# Shaping a minibinder against phage baseplate assembly protein V

A leucine stands out from one strand of this target, a greasy side chain at a site otherwise rich in aspartate and glutamate. The target is phage baseplate assembly protein V from Sphingomonadaceae, and the binder is a 70-residue miniprotein.

Target sequence: MADPADIQRLLGDLAREGTVISVDHAAGTARVQFEDLITGDIPWLMPRAGKTRIYSPPSIGEQVLVIAPEADTDRAIIAGSLSSNAHPNPAQDGSTVIAFEDGARLAYDPATHALTIALPSGGTAAIVADGGLSVTGPLSVDGPVDVTGKLTASDDVVGGGKSLKDHVHDKVQPGQGVSGKPL

Starting binder: MRIRIYQEGEYIVLEFIKDSGRKQDFYLPLDSEVRREGDTVYVYTAKGNVFIFSFDEKGRLSVELRKYHQ

The two are predicted to dock like this:
């Protein structure tokens, strides 16, 4: 078997692993360090780059694979990334996970059929669907709910332990008085 | 194809300029030894790396990394 150094020499023009040391988001390029050599600006591979675009730039310190088609460094591309001790895999199972540097996490675990969307403290989420949003199944909300339109329930609404459908009032008399609180 | 070799801060910069005007640049440690033989540039770094910059007949720049034994 060839020595790794010999293999690297034989393949050195086609593919190399390196570390991202700077990123230019406006240009869509990054600089990569190989040993003690630093590249100029090279673009990264996007999962989709047509009418549908998936944008996820590399970060400083990220371990990347750089390829040069036909060994032409003018055509160098960051082709993908490897996990590292500094940035280990966000999961140890078959889950699909997007983990962000601020601790935000989007995950689906097919073993448990669980979808998780978790944002760090103070994070916000917005869903804009002019055509509507449908939820099937129970819904639990920890926090206030503001509704600007009509709310229709096919069954009861209970607030403060009082049924909207079936509550009663005491202290009822005709005239100018007010009733008691719902019971 | 033009080759420019200059210092920028703490680096030796190798800048390769194609006839189209497109540029490629590489940064290497300032304490490296640079040797040019025609259109081939060799950069020997203090860490024992040799970077070899060469062109093929189509003008494609390739970079080879070798380690050397002491």
């Amino acid at each position: 078997m060839a020595d790794p150094a010999d293999i690297q020499r034989l393949l050195g023009d086609l593919a190399r692993e390196g570390t991202v040391i700077s990123v230019d988001h406006a240009a869509g390029t990054a600089r990569v360090q190989f040993e003690d050599l630093i590249t100029g600006d090279i673009p990264w591979l996007m999962p989709r780059a047509g009418k549908t675009r998936i944008y996820s730039p590399p970060s400083i310190g990220e371990q990347v694979l750089v390829i040069a088609p036909e060994a032409d460094t003018d055509r160098a591309i960051i082709a993908g990334s490897l996990s590292s001790n500094a940035h280990p895999n966000p999961a140890q199972d078959g889950s699909t996970v997007i983990a962000f540097e601020d601790g935000a996490r989007l995950a689906y675990d097919p073993a448990t059929h669980a979808l998780t969307i978790a944002l760090p403290s103070g994070g916000t989420a917005a869903i804009v669907a002019d055509g509507g949003l449908s939820v099937t199944g129970p819904l639990s909300v920890d926090g206030p709910v503001d509704v600007t339109g009509k709310l229709t329930a096919s069954d009861d609404v209970v607030g403060g332990g009082k049924s909207l459908k079936d509550h009663v009032h005491d202290k009822v008399q005709p005239g100018q008085g007010v009733s008691g609180k719902p019971l | 194809m033009r080759i420019r070799i200059y210092q920028e801060g703490e680096y030796i910069v190798l800048e390769f300029i194609k006839d189209s005007g497109r540029k490629q640049d590489f940064y290497l440690p300032l304490d490296s030894e640079v040797r040019r033989e025609g259109d081939t540039v060799y950069v020997y770094t203090a860490k024992g790396n040799v970077f070899i910059f060469s062109f093929d007949e189509k003008g494609r720049l390739s970079v080879e990394l070798r380690k050397y034994h002491q």

All structures and changes in binding described here come from computation, and none is confirmed by measurement.

At the start, binder Phe26, Leu28, Phe51 and Phe53 gather around that leucine, target Leu37. The binder's third strand makes backbone hydrogen bonds with target Ile38 and Gly40, and its seventh does so with target Thr73. Each mutant carries a substitution in the binder and is compared with the best design so far.

## Mutant 1: K67R

Problem: Binder Lys67 forms a salt bridge with target Glu35. What does arginine do in its place?

Solution: Computed binding stays about the same. Arg67 keeps the bridge, so either positive group seems to serve. The substitution is not kept.

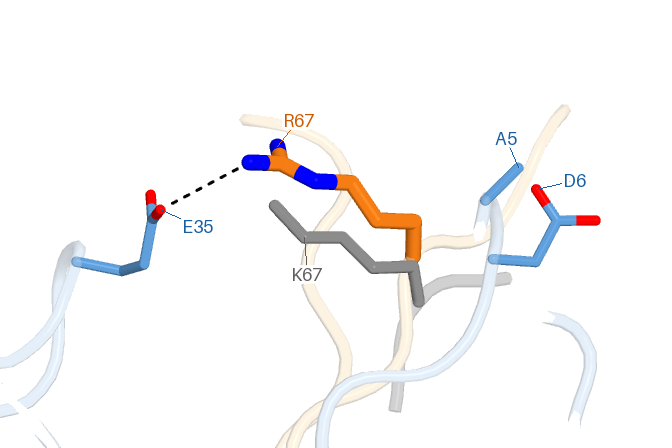
K67R near target Glu35, with the old side chain in gray, the new one in orange and target residues in blue. In every panel, a dashed line is a polar contact in that particular model; the description keeps to bonds found in a majority of the models.

## Mutant 2: E64Y

Problem: Binder Glu64 rests against target Arg9. How does tyrosine fare here?

Solution: The predicted effect is neutral. Tyr64 only grazes target Asp13, while binder Leu65 gains contacts with target Asp13 and Arg16. These and other small shifts may cancel out, and Glu64 stays.

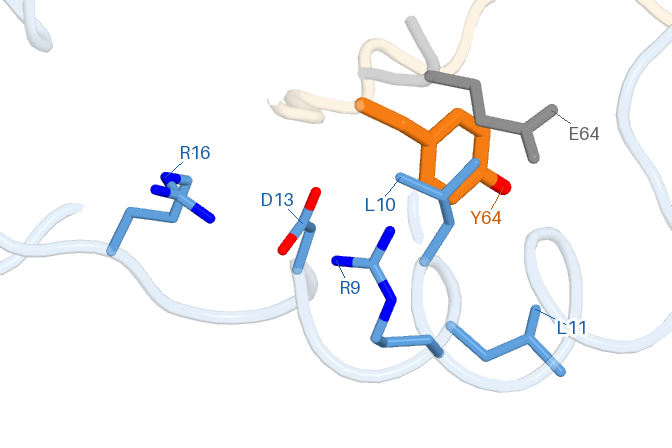
E64Y with target Arg9, Asp13 and Arg16.

## Mutant 3: R22G

Problem: Binder Arg22 lies against target Asp74 and forms a salt bridge with it. What follows if the side chain is removed?

Solution: Computed binding hardly moves. Gly22 has no lasting contact with the target, but binder Lys18 also pairs with Asp74, which may make the arginine dispensable. The design is left as it is.

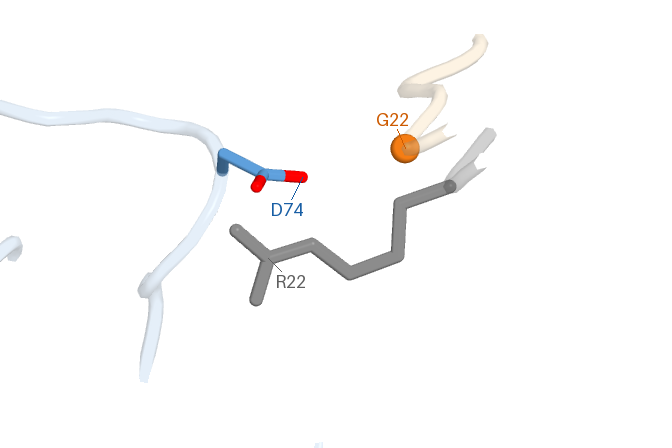
R22G beside target Asp74.

## Mutant 4: K47H

Problem: Binder Lys47, in a loop, touches target Asp36. How does histidine compare?

Solution: It is expected neither to help nor to hurt. His47 keeps the contact and adds a hydrogen bond to Asp36, perhaps worth little where water can do the same job. Lys47 remains.

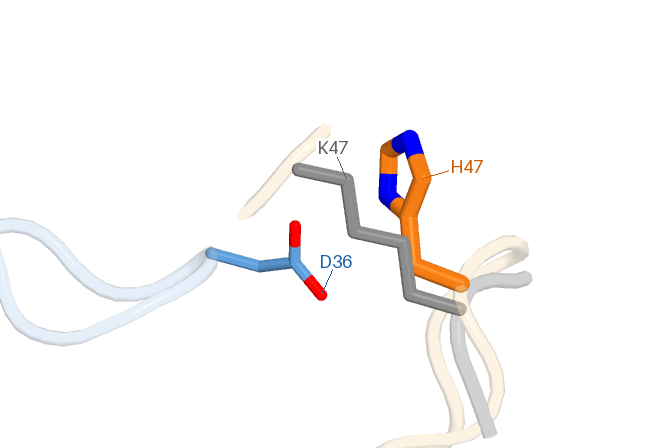
K47H beside target Asp36.

## Mutant 5: R60K

Problem: Binder Arg60 forms a salt bridge with target Glu70, hydrogen-bonds to its backbone and leans on target Asp72. What does lysine change?

Solution: The predicted effect is negligible. Lys60 loses the salt bridge but holds the other contacts, suggesting that this charge pair contributes little. Arg60 is retained.

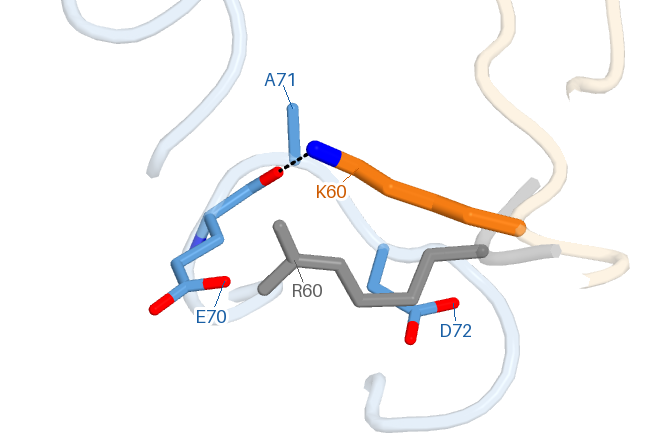
R60K with target Glu70, Ala71 and Asp72.

## Mutant 6: Y27E

Problem: Binder Tyr27 lies against target Arg31 and pairs backbone to backbone with target Ile38. What happens with glutamate?

Solution: Computed binding holds level. Glu27 preserves the backbone pairing and forms a salt bridge with Arg31, which plausibly makes up for the missing ring. With no gain, Tyr27 stays.

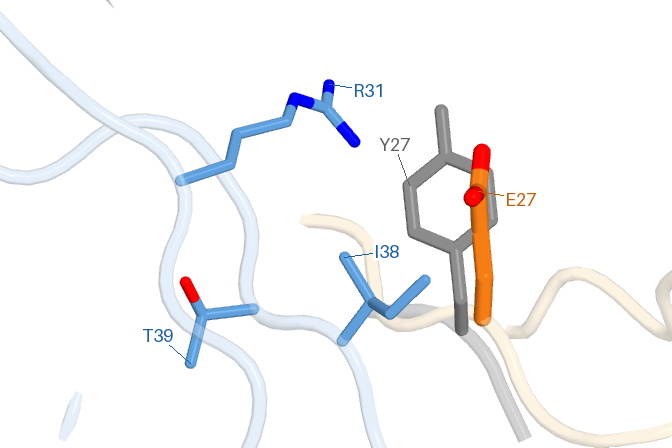
Y27E with target Arg31, Ile38 and Thr39.

## Mutant 7: F51L

Problem: Binder Phe51 contacts target Asp36 and Leu37. How does leucine, also hydrophobic, perform?

Solution: Computed binding goes down. Leu51 still meets Asp36 but no longer reaches Leu37, and a new salt bridge from binder Lys47 to Asp36 does not compensate. The larger ring is probably needed to cover the target's leucine, and Phe51 stays.

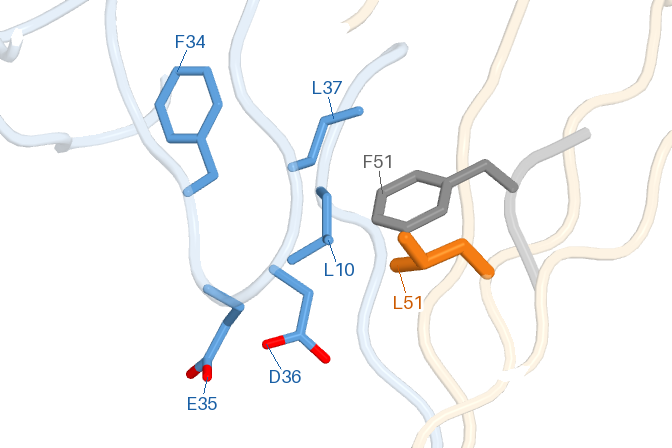
F51L with target Phe34, Asp36 and Leu37.

## Mutant 8: P29I

Problem: Binder Pro29 sits against target Asp36. What is the effect of isoleucine?

Solution: The predicted effect is negative. Ile29 makes no persistent target contact. Proline's ring restricts the backbone, so it likely supplies both a close fit and the local shape that fit requires. The mutant is dropped.

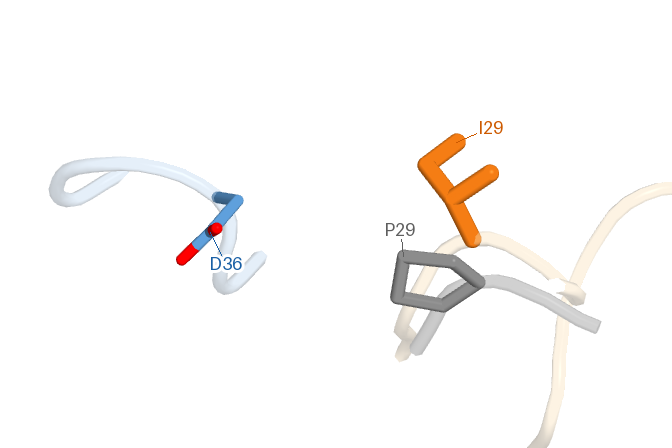
P29I near target Asp36.

## Mutant 9: F53Y

Problem: Binder Phe53 touches target Leu37. Tyrosine adds a hydroxyl to the ring; what does that do?

Solution: It is expected to hurt badly, and is rejected. The mutant cannot be placed reliably on the target, so there are no new contacts to interpret. One possibility is that the hydroxyl crowds the hydrophobic cluster or is buried without a hydrogen-bond partner.

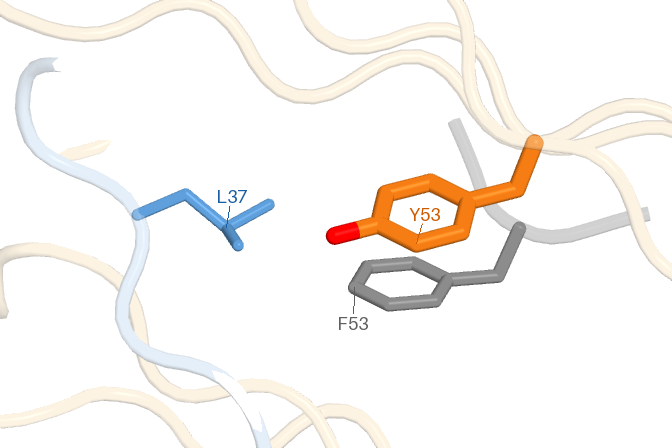
F53Y with target Leu37.

## Mutant 10: S62H

Problem: Binder Ser62 makes only glancing contact with target Ala71 and Thr73. What comes of histidine here?

Solution: Computed binding goes up, and this mutant becomes the best design so far. His62 settles against Ala71 and hydrogen-bonds to its backbone. Nearby, binder Arg60 trades its hydrogen bond to the target Glu70 backbone for closer packing. The imidazole ring probably suits this loop because it both fills space and offers a polar partner.

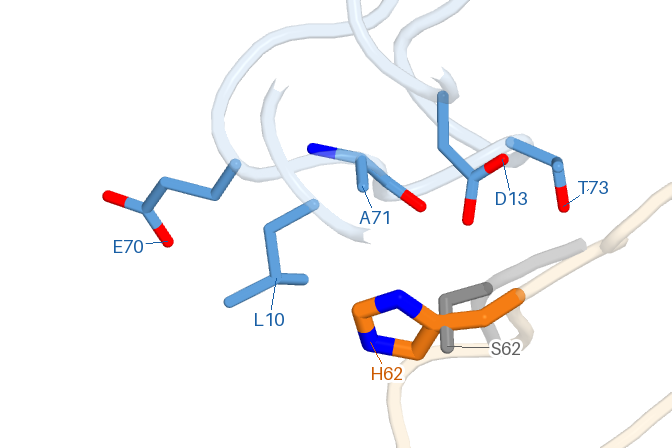
S62H with target Glu70, Ala71 and Thr73.

## Mutant 11: S54Y

Problem: In the design now carrying S62H, binder Ser54 has no regular contact with the target. What does a large tyrosine do there?

Solution: Computed binding is essentially unchanged. Tyr54 merely brushes target Asp13, apparently too little contact to matter. Ser54 stays.

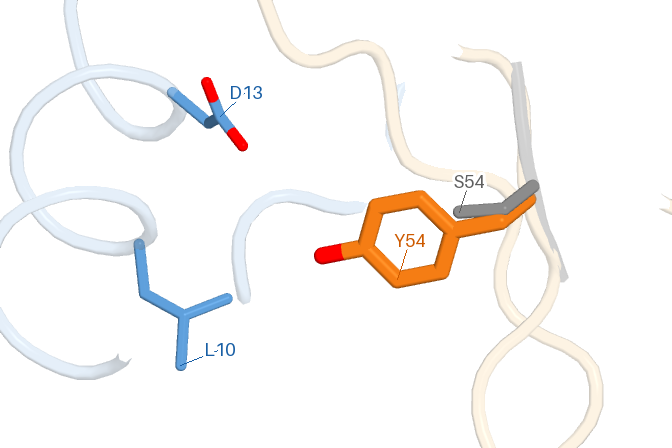
S54Y near target Leu10 and Asp13.

## Mutant 12: L28V

Problem: Binder Leu28 nestles against target Leu37. How does the shorter valine fare?

Solution: The predicted effect is about nil. Val28 only skims target Asp36 and Leu37, while binder Phe26 picks up target Thr39. The surrounding phenylalanines may provide most of the cover for Leu37. Leu28 is retained.

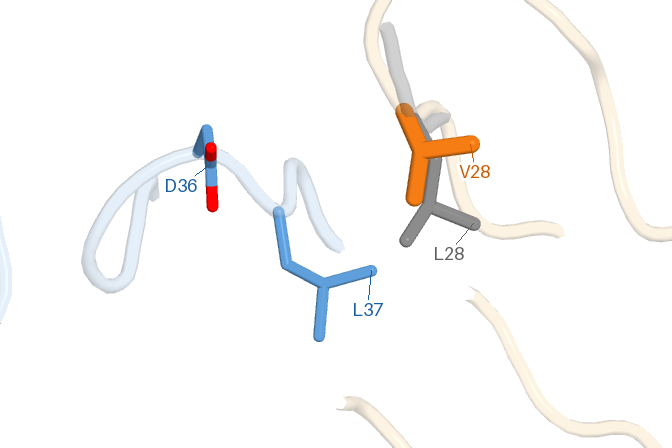
L28V with target Asp36 and Leu37.

## Mutant 13: V63T

Problem: Binder Val63 rests on target Thr73. Threonine has a similar shape, with a hydroxyl replacing a methyl. What is the result?

Solution: Computed binding goes down, so Val63 stays. Thr63 still touches Thr73 and now hydrogen-bonds to it, and its backbone bonds to target Arg16. Binder Gln24, however, loses its own hydrogen bond to Thr73. The contacts do not clearly explain the drop, though a hydroxyl may be costly to bury so near target Leu37.

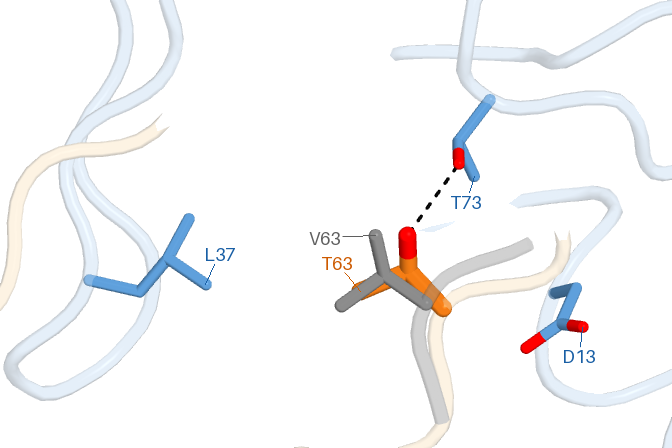
V63T with target Asp13, Leu37 and Thr73.

## Mutant 14: R22K

Problem: Binder Arg22 still touches target Asp74 and pairs with its charge. What about lysine?

Solution: No real change in binding is predicted. Lys22 reproduces both interactions. Since glycine is also tolerated, this position seems to ask little of its side chain. Arg22 remains.

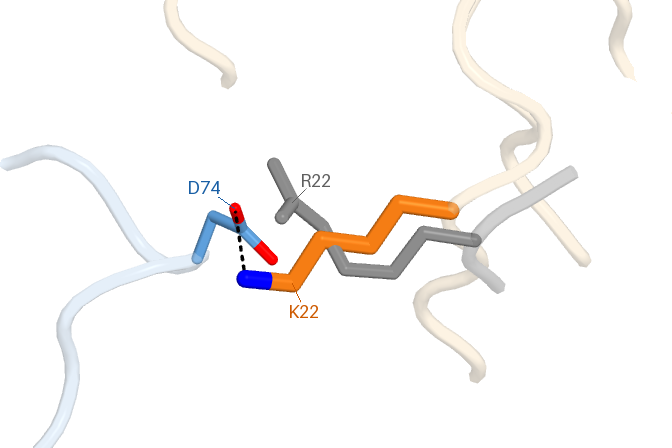
R22K beside target Asp74.

## Mutant 15: D25F

Problem: Binder Asp25 shares a backbone hydrogen bond with target Gly40 and, in the best design so far, a salt bridge with target Arg31. What does phenylalanine do here?

Solution: The predicted effect is positive, and D25F is carried forward with S62H. Phe25 keeps the backbone bond and gives up the salt bridge, while binder Tyr27 gains contact with target Thr39. The new ring has no steady contact of its own, so the benefit may be indirect. Phenylalanine favors strands more than aspartate does, and it also removes a negative charge near an acidic target surface.

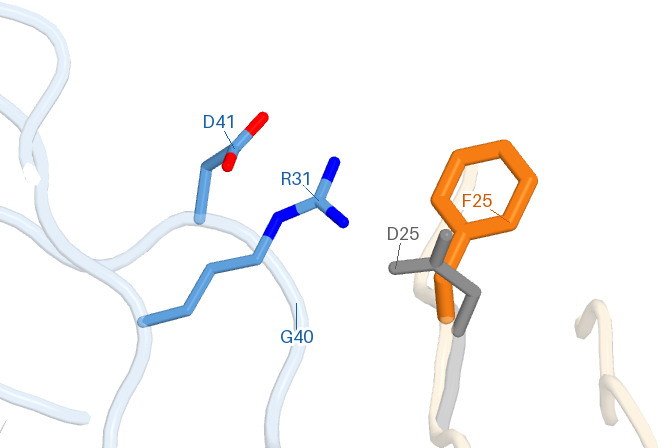
D25F with target Arg31, Gly40 and Asp41.

## Mutant 16: L65S

Problem: Binder Leu65 lightly touches target Arg16 and Glu35. How does a small, polar serine compare?

Solution: Computed binding stays roughly where it is. Ser65 hydrogen-bonds to Arg16, as does the backbone of binder Val63. These bonds may simply replace water, and Leu65 stays.

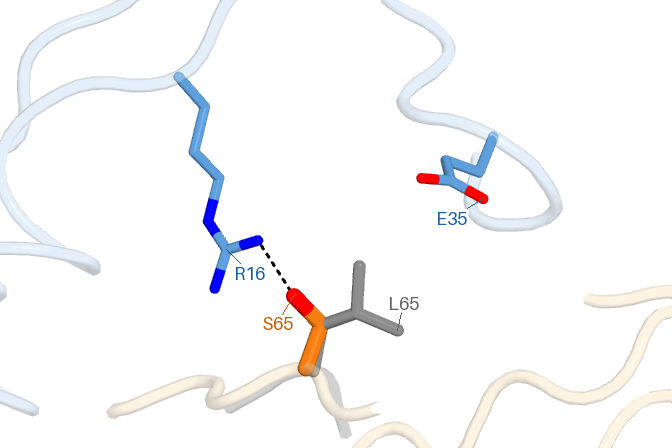
L65S with target Arg16 and Glu35.

## Mutant 17: Y27V

Problem: Binder Tyr27 now hydrogen-bonds to target Arg31 and lies across target Arg31, Ile38 and Thr39, besides pairing with the Ile38 backbone. What happens with valine, a common strand residue?

Solution: The substitution is expected to hurt and is not kept. Val27 retains only the backbone pairing, and a new contact between binder Phe25 and target Gly40 does not make up the loss. Glutamate, tolerated in an earlier design, still engages Arg31, so reaching that arginine seems to matter more than being aromatic.

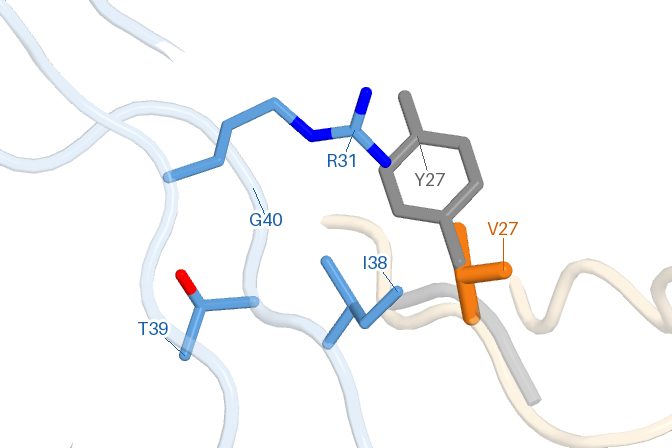
Y27V with target Arg31, Ile38, Thr39 and Gly40.

## The resulting design

The best design overall is D25F/S62H. It is predicted to bind better than the starting binder, and its interface is modelled with confidence.

Final binder: MRIRIYQEGEYIVLEFIKDSGRKQFFYLPLDSEVRREGDTVYVYTAKGNVFIFSFDEKGRLHVELRKYHQ

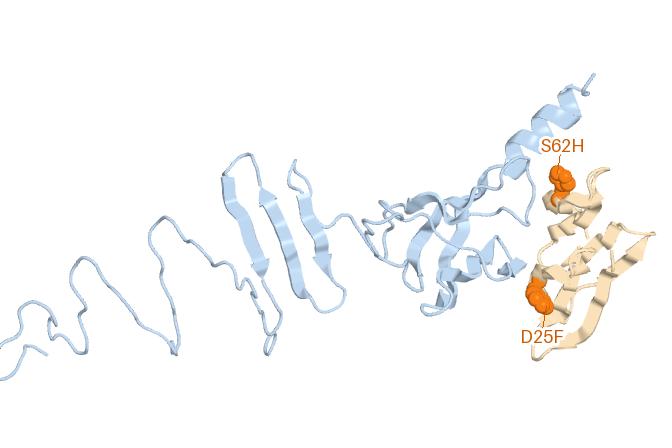
The final complex, with the target in pale blue, the binder in pale orange and the side chains that differ from the start as orange spheres.

## What this target wants from a binder

The predictions favor a hydrophobic cover over target Leu37, with phenylalanine at binder positions 51 and 53. Binder Phe26 and Leu28 complete the cluster, and position 28 tolerates valine. Beside it, they favor binder Pro29 against target Asp36 and nonpolar binder Val63 against target Thr73.

Backbone hydrogen bonds from binder positions 25, 27 and 61 to target Gly40, Ile38 and Thr73 frame the interface. Phenylalanine is preferred to aspartate at 25, and position 27 does best with a side chain able to engage target Arg31, as tyrosine and glutamate do. At 62 the predictions favor histidine, which both touches target Ala71 and bonds to its backbone.

Binder positions 22, 47, 54, 60, 64, 65 and 67 accept the substitutions tried with little predicted change, so an extra hydrogen bond or salt bridge is no assurance of a gain. The changes to avoid, by these predictions, are shrinking Phe51, replacing Pro29 with isoleucine, shortening position 27 out of reach of target Arg31, and adding a hydroxyl at 63 or, above all, at 53.